Designing a nanobody against an Acetobacteroides Xre family regulator

A tyrosine on a helix, offering both an aromatic ring and a hydroxyl group, is the landmark of this binding site. It belongs to a DNA-binding Xre family transcriptional regulator from Acetobacteroides, and the binder facing it is a nanobody of 115 residues.

Target sequence, possibly a single domain of the protein: MLKLNLHRILTLRGIENPYSHLRSKGYQRHKITNLMQGKNATVNLEELEYLCEAYGCTPNDLLEWTPSKKNENNESHPLQPLRRSKMPVSIYKIIETLPPDRLEELERYILEKDGK

Starting nanobody: EVQLVESGGGLVQAGESLRLSCAASGSIIKNAAVGWYRQPPGKQREGVAAIYIDDRIRYAESVKGRFAISKANAKNTVYLQMNSLRPEDTAVYYCKVAYKFKTYWGQGTQVTVSS

Predicted complex (target, then binder):
């Protein structure tokens, strides 16, 4: 099933409590629940465009695919690129737990990509 | 309901600076994504700079290092500092504010850079 998942992008960007973040920005509680859990049966394209503009991302960053049981092992499914991990992890938490030699490797990788 | 008033445009020579301001009605800038767009003569509107709701800033490649976007939440105002202006920066500049699933545009302010 394809769903809107704002929680994932906020978590990846190091926002520790995405719900509290959205409340602090003045969003209503029912709206936050819908954006975070993907309970809406439809997606409003104007709202999708707004979220992309507000958070500087693309629709692909906001969408997540969870395969049905029939498609669980279908590695050729066209939505495979939108299959996410079950637990998004903050990049800051990952960095805090990496050994120093892995941090140096990551730093070199990032600097080489940003230099281009 | 929300009104945006741009100011600070004008005619300048290449190499000079301008500062654009965008004053919003209501106390919304603190909780909004804000940005500047421009429309050069005979061309489509293009993004120049943005501050997203999570406070990350992005610039168009053509203005990096020359332009700086900022916001003053207490004054409910967005700024664009434009340094080292070039003739190709000539455009109508628009303020954009995205707040609570609504997008607001200013009327635009003309910036003309002569060589």
């Amino acid at each position: 099933m394809l769903k809107l998942n704002l929680h994932r992008i906020l978590t990846l960007r190091g926002i520790e409590n995405p719900y509290s973040h959205l409340r602090s920005k003045g969003y209503q509680r029912h709206k936050i629940t819908n954006l975070m859990q993907g309970k809406n049966a439809t997606v409003n394209l104007e709202e999708l465009e707004y979220l992309c503009e507000a958070y500087g991302c693309t629709p692909n960053d906001l969408l997540e695919w969870t395969p049905s049981k029939k498609n669980e092992n279908n590695e050729s499914h066209p939505l495979q690129p939108l299959r996410r991990s079950k637990m998004p992890v903050s990049i800051y938490k990952i960095i805090e737990t990496l050994p120093p030699d892995r941090l140096e490797e990551l730093e070199r990788y990032i600097l080489e990509k940003d230099g281009k | 309901e929300v009104q945006l008033v741009e100011s600070g445009g004008g005619l300048v020579q290449a190499g000079e600076s301008l500062r654009l301001s965008c004053a919003a009605s209501g106390s919304i800038i603190k909780n909004a994504a804000v940005g500047w767009y421009r429309q050069p003569p005979g061309k489509q509107r293009e993004g120049v700079a943005a501050i997203y709701i999570d406070d990350r800033i992005r610039y168009a490649e053509s203005v990096k290092g020359r332009f700086a976007i900022s916001k003053a939440n207490a004054k409910n105002t967005v700024y664009l500092q434009m340094n080292s202006l070039r003739p190709e920066d000539t455009a109508v500049y628009y303020c954009k504010v995205a707040y609570k699933f609504k997008t607001y545009w200013g009327q635009g302010t003309q910036v003309t850079v002569s060589s």

All structures and outcomes here are computed from models of the interface, not measured. Numbering runs sequentially along each chain rather than by an antibody scheme.

At the start, the nanobody's CDR3 loop lies against that tyrosine, target Tyr50. CDR2 covers target Ala54, Tyr55 and Gly56 and reaches Arg13, while CDR1 touches target Lys25 and Ala54. Each round mutates the best design so far, called the parent, and is compared with it.

Round 1. After R56Y, the binder is predicted to bind about as before. In CDR2, Arg56 hydrogen-bonds to the backbone of target Tyr55 but sits against target Arg13, another positive charge. Tyrosine keeps the packing and gives up both the repulsion and the bond, which may roughly cancel. The parent stays.

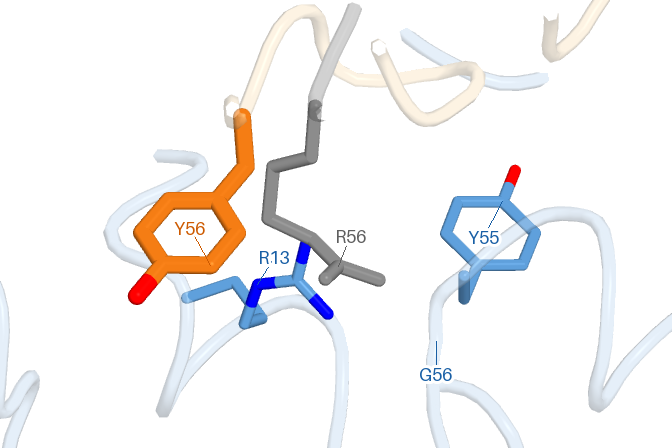
R56Y beside target Arg13, Tyr55 and Gly56, with the old side chain gray, the new one orange and target residues blue. Each close-up shows one of several predicted models, with close polar atoms joined by dashes; the text goes by what most predictions agree on, which may be fewer bonds.

Round 2. Affinity following F101N is predicted to fall sharply. Phe101 in CDR3 rests against target Tyr27, Lys31, Leu35, Glu47, Tyr50 and Leu51. With asparagine, the nanobody cannot be placed reliably, probably because a small polar amide is a poor substitute for a ring on this largely hydrophobic patch. The mutation is dropped.

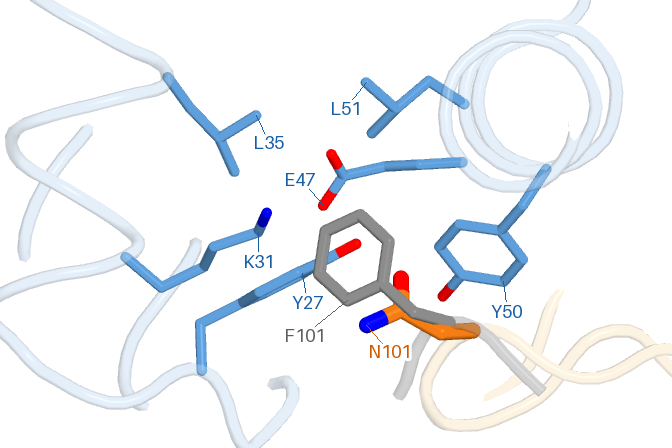
F101N among target Tyr27, Lys31, Leu35, Glu47, Tyr50 and Leu51.

Round 3. My guess from the prediction is that Y52R greatly weakens binding. The binder's Tyr52, in CDR2, lies across target Ala54, Tyr55 and Gly56, and arginine leaves no convincing complex. Alanine and glycine tend to expose a flat surface, which may suit a ring better than a flexible, charged chain. Tyrosine stays.

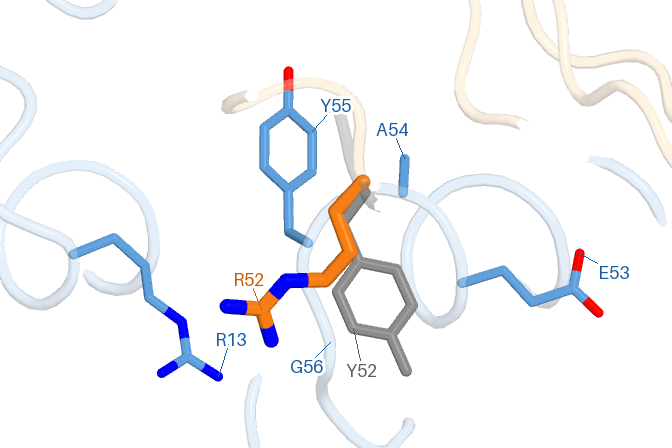
Y52R with target Arg13, Glu53, Ala54, Tyr55 and Gly56.

Round 4. K102F is computed to be unfavorable for binding and is discarded. Lys102 in CDR3 only grazes target Tyr50, yet phenylalanine makes the whole binding arrangement uncertain. So faint a contact does not explain the loss.

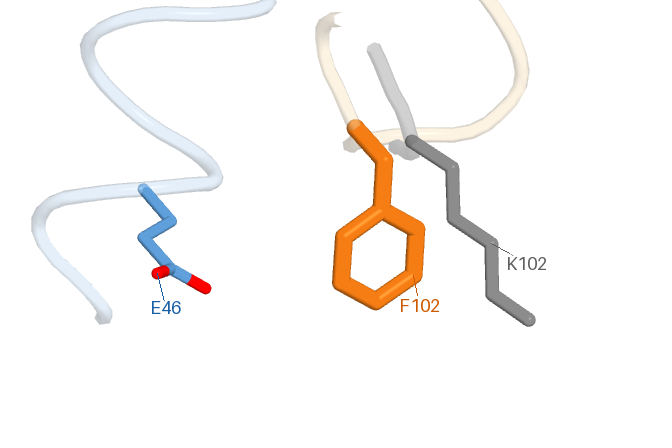
K102F with target Glu46.

Round 5. After Y52H, the binder is expected to bind far more loosely. Tyrosine's contacts with target Ala54 through Gly56 give way to a model too uncertain to interpret. Histidine is aromatic but smaller and more polar, suggesting that not just any ring will do. The parent is unchanged.

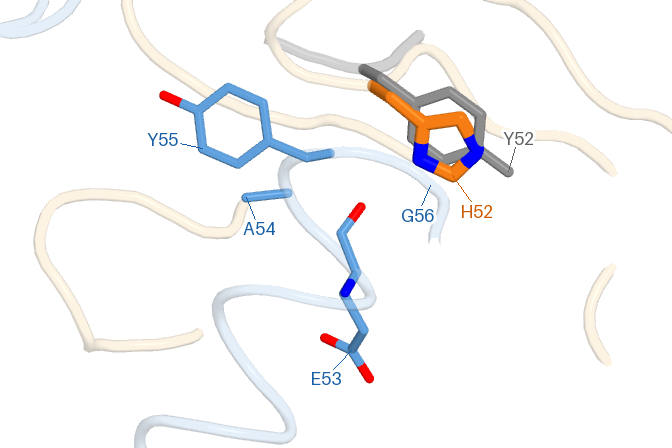
Y52H with target Glu53, Ala54, Tyr55 and Gly56.

Round 6. Predicted affinity following Y99F holds near the parent's. Tyr99 in CDR3 brushes target Tyr50, and phenylalanine just as lightly touches Tyr50 and Lys25. The hydroxyl seems to matter little, and the mutation is not kept.

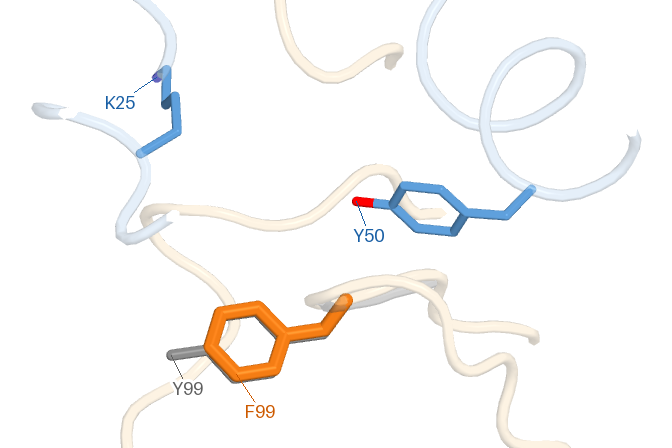
Y99F near target Lys25 and Tyr50.

Round 7. My reading of the model is that K100P weakens binding. Lys100 in CDR3 leans on target Gly26, and its backbone hydrogen-bonds to target Tyr50. The proline version has no dependable placement and is set aside. Proline lacks a backbone NH and restricts loop shape, and either could be responsible.

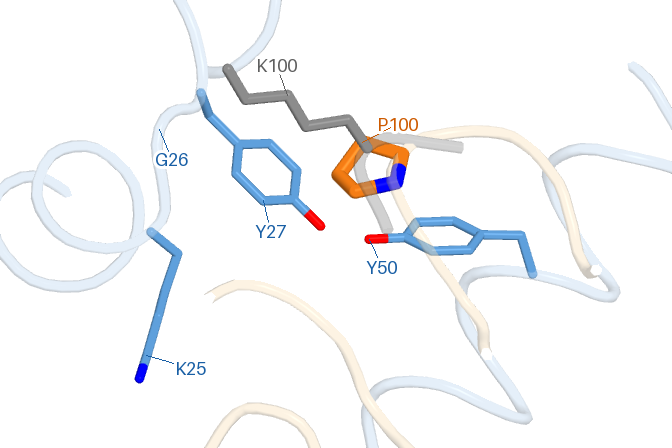
K100P with target Lys25, Gly26, Tyr27 and Tyr50.

Round 8. A98L is predicted to be favorable for binding. Ala98 in CDR3 contacts only target Tyr50, whereas leucine also reaches Glu53 and Ala54, apparently filling space along the helix. Hydrogen bonds appear elsewhere too: binder Asn31 to the target Ser24 backbone, binder Tyr37 to target Glu53, and the binder Tyr99 backbone to target Tyr50. This design becomes the parent.

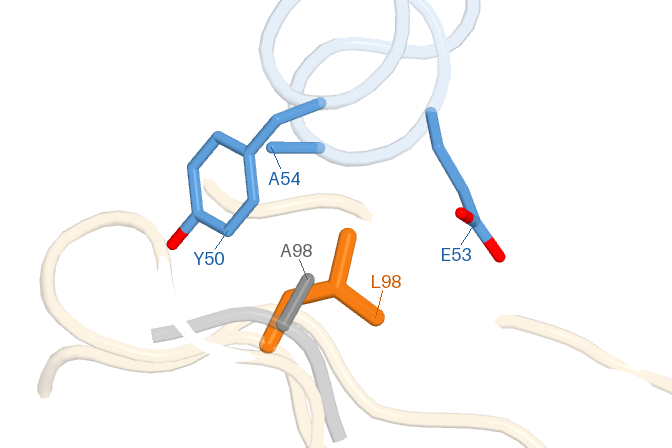
A98L beside target Tyr50, Glu53 and Ala54.

Round 9. After F101Y, the binder is predicted to bind more loosely. The ring still meets target Tyr27, Lys31, Glu47, Tyr50 and Leu51, keeps its backbone bond to Tyr50, and even adds a hydrogen bond to Glu47. Stripping water from the new hydroxyl may cost more than that bond repays. Phenylalanine stays.

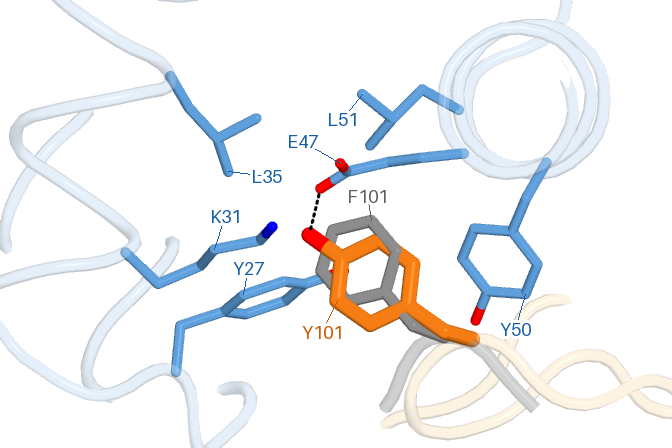
F101Y among target Tyr27, Lys31, Leu35, Glu47, Tyr50 and Leu51.

Round 10. Computed affinity following K30E+D54K+L98Y drops steeply, and no trustworthy complex emerges. In the parent, Lys30 of CDR1 skims target Lys25, Asp54 of CDR2 forms a salt bridge with target Arg13 and touches Tyr55, and Leu98 fits against the Tyr50 helix. Lysine could turn that salt bridge into repulsion, and tyrosine could crowd the helix, but the effects cannot be separated. All three are dropped.

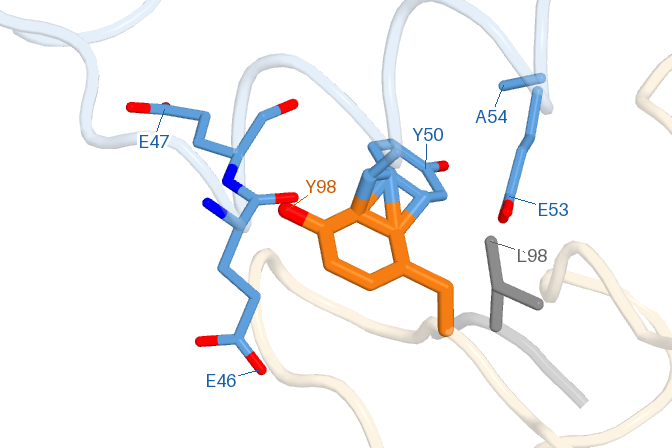
L98Y with target Glu46, Glu47, Tyr50, Glu53 and Ala54.

Round 11. Going by the prediction, my guess is that Y52H+K100R+F101Y weakens binding. Binder His52 gains a hydrogen bond to the target Glu53 backbone but loses packing against Ala54. Binder Arg100 adds a bond to the target Gly26 backbone, while binder Tyr101 loses target Leu51. Y52H and F101Y each fared poorly alone, making them plausible culprits, though arginine's own effect is unknown. The parent stands.

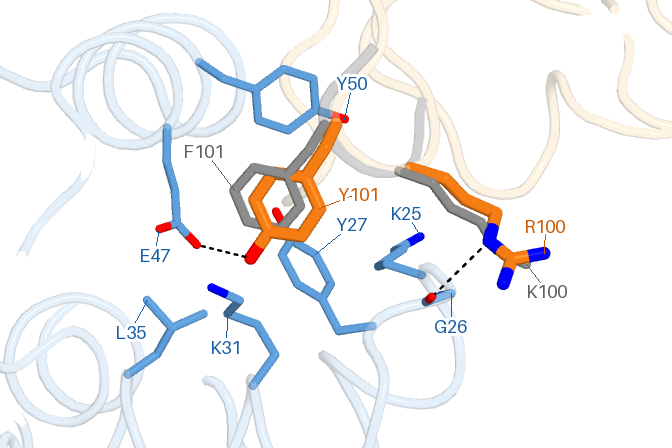
F101Y and K100R with target residues including Gly26, Tyr27, Lys31, Glu47 and Tyr50.

Round 12. F101W is modelled as neutral for binding. Tryptophan retains phenylalanine's contacts and adds target Leu35. Taken with the asparagine and tyrosine results, this suggests that the patch accepts a large hydrophobic ring without a polar tip. Extra size brings no clear gain, so Phe101 remains in the parent.

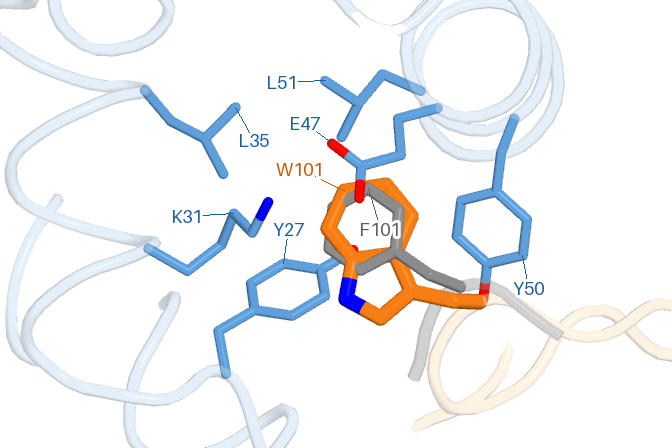
F101W among target Tyr27, Lys31, Leu35, Glu47, Tyr50 and Leu51.

Round 13. After L98G, the binder is expected to bind more loosely. Glycine loses target Glu53 and Ala54 and hardly reaches Tyr50. The hydrogen bonds from binder Tyr37 to target Glu53 and from the binder Phe101 backbone to target Tyr50 also vanish. This supports a space-filling role for leucine, which stays.

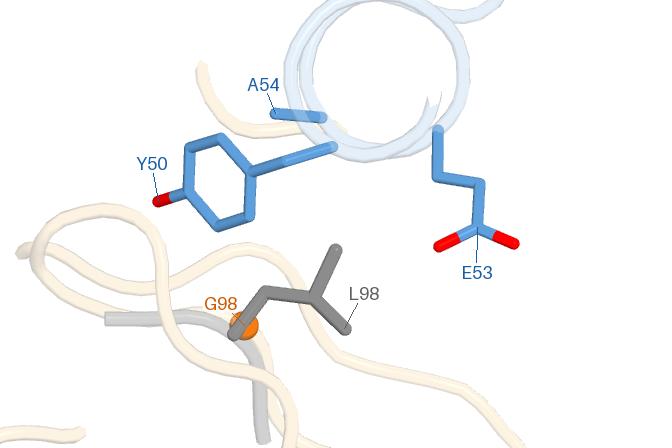
L98G beside target Tyr50, Glu53 and Ala54.

Round 14. Affinity following I53F is predicted to rise above the parent's. Ile53 in CDR2 sits against target Lys25, Ala54 and Tyr55, with a backbone-to-backbone hydrogen bond to Ala54. Phenylalanine keeps all this and extends to target Tyr50. The added packing seems to outweigh the loss of the hydrogen bonds made by binder Tyr37 and Tyr99. The mutation is carried forward.

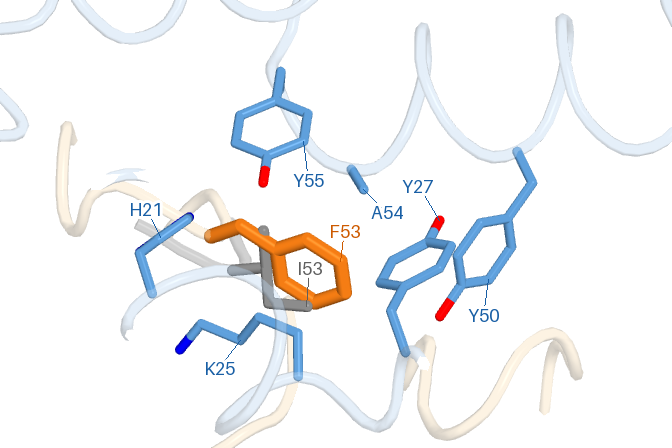
I53F among target His21, Lys25, Tyr27, Tyr50, Ala54 and Tyr55.

Round 15. My guess from the model is that R56Y, on this newer parent, leaves binding about unchanged. Tyrosine again lies against target Arg13 without the charge repulsion, and binder Arg58 gains a hydrogen bond to the target Gly56 backbone. The repulsion appears to be a minor burden, and arginine stays.

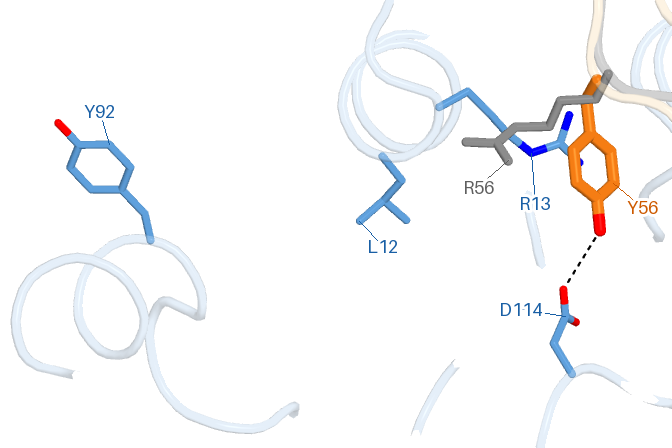
R56Y with target Leu12, Arg13, Tyr92 and Asp114.

Round 16. R56P is predicted to be unfavorable for binding. Proline removes the like charge but keeps only a glancing contact with target Arg13. Its rigid backbone may also distort CDR2. It is not kept.

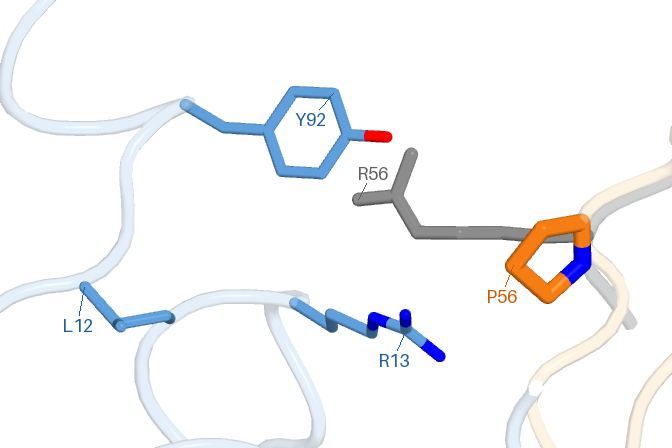
R56P with target Leu12, Arg13 and Tyr92.

Round 17. After R56L, the binder is expected to bind much as before. Leucine also scarcely meets target Arg13, while binder Arg58 comes near that residue and bonds to the target Gly56 backbone. Since the packing can be lost without penalty here, proline's problem more likely lies in its backbone. The parent is retained.

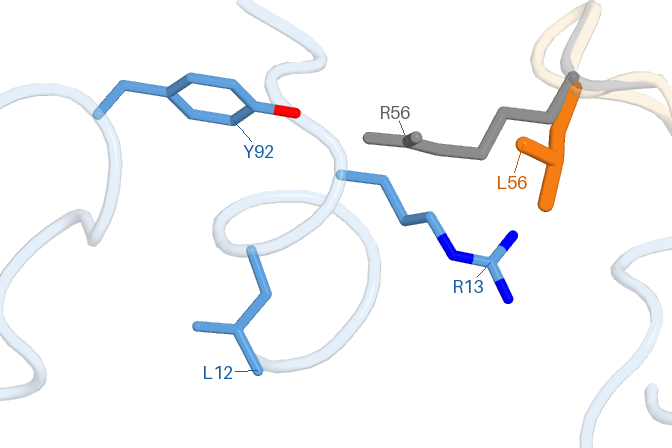
R56L with target Leu12, Arg13 and Tyr92.

Round 18. Predicted affinity following N31D+Y52F+K100R increases. In CDR1, Asp31 touches target Ser24 as asparagine does, and binder Phe52 covers the same Ala54 to Gly56 stretch as tyrosine. Binder Arg100 replaces lysine's faint contacts in this parent with packing against target Gly26 and a backbone hydrogen bond to Tyr50. That is the most visible change, but none of these mutations is tested alone, so the credit belongs to the set. All three are kept.

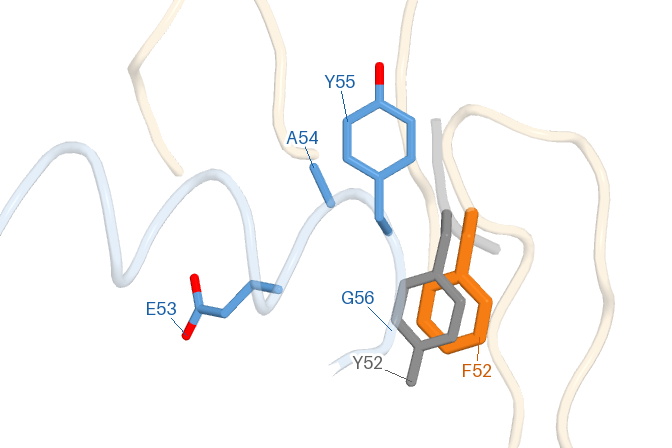
Y52F with target Glu53, Ala54, Tyr55 and Gly56.

The best design is the starting nanobody with N31D+Y52F+I53F+A98L+K100R. It is predicted to bind far better than the start, with moderate confidence in the modelled interface.

Final nanobody: EVQLVESGGGLVQAGESLRLSCAASGSIIKDAAVGWYRQPPGKQREGVAAIFFDDRIRYAESVKGRFAISKANAKNTVYLQMNSLRPEDTAVYYCKVLYRFKTYWGQGTQVTVSS

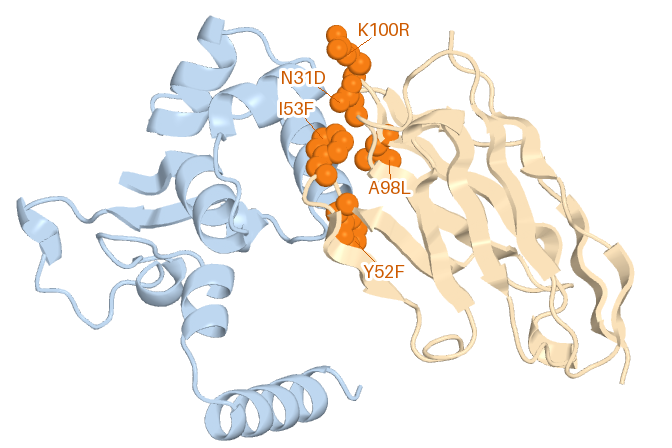
The whole final complex, with the target pale blue, the binder pale orange and side chains that differ from the start as orange spheres.

For this target, the predictions favor hydrophobic packing around its Tyr50, Ala54 and Tyr55. On the binder, that means leucine at 98 rather than alanine or glycine, phenylalanine at 53, and tyrosine or phenylalanine at 52. Position 101, beside target Tyr27 and Tyr50, does best with phenylalanine or tryptophan.

Around this core, the best model keeps salt bridges from binder Asp54 to target Arg13 and from binder Lys96 to target Glu53, along with hydrogen bonds from the backbone at 100 and 101 to target Tyr50. Binder position 56 accepts arginine, tyrosine or leucine, and 99 can do without its hydroxyl.

The predictions argue against arginine or histidine at binder position 52, asparagine or tyrosine at 101, proline at 56 or 100, and phenylalanine at 102. Reversing the charge at 54 is suspect, though seen only in combination. Overall, they reward a well-fitted nonpolar side chain more consistently than an extra hydrogen bond.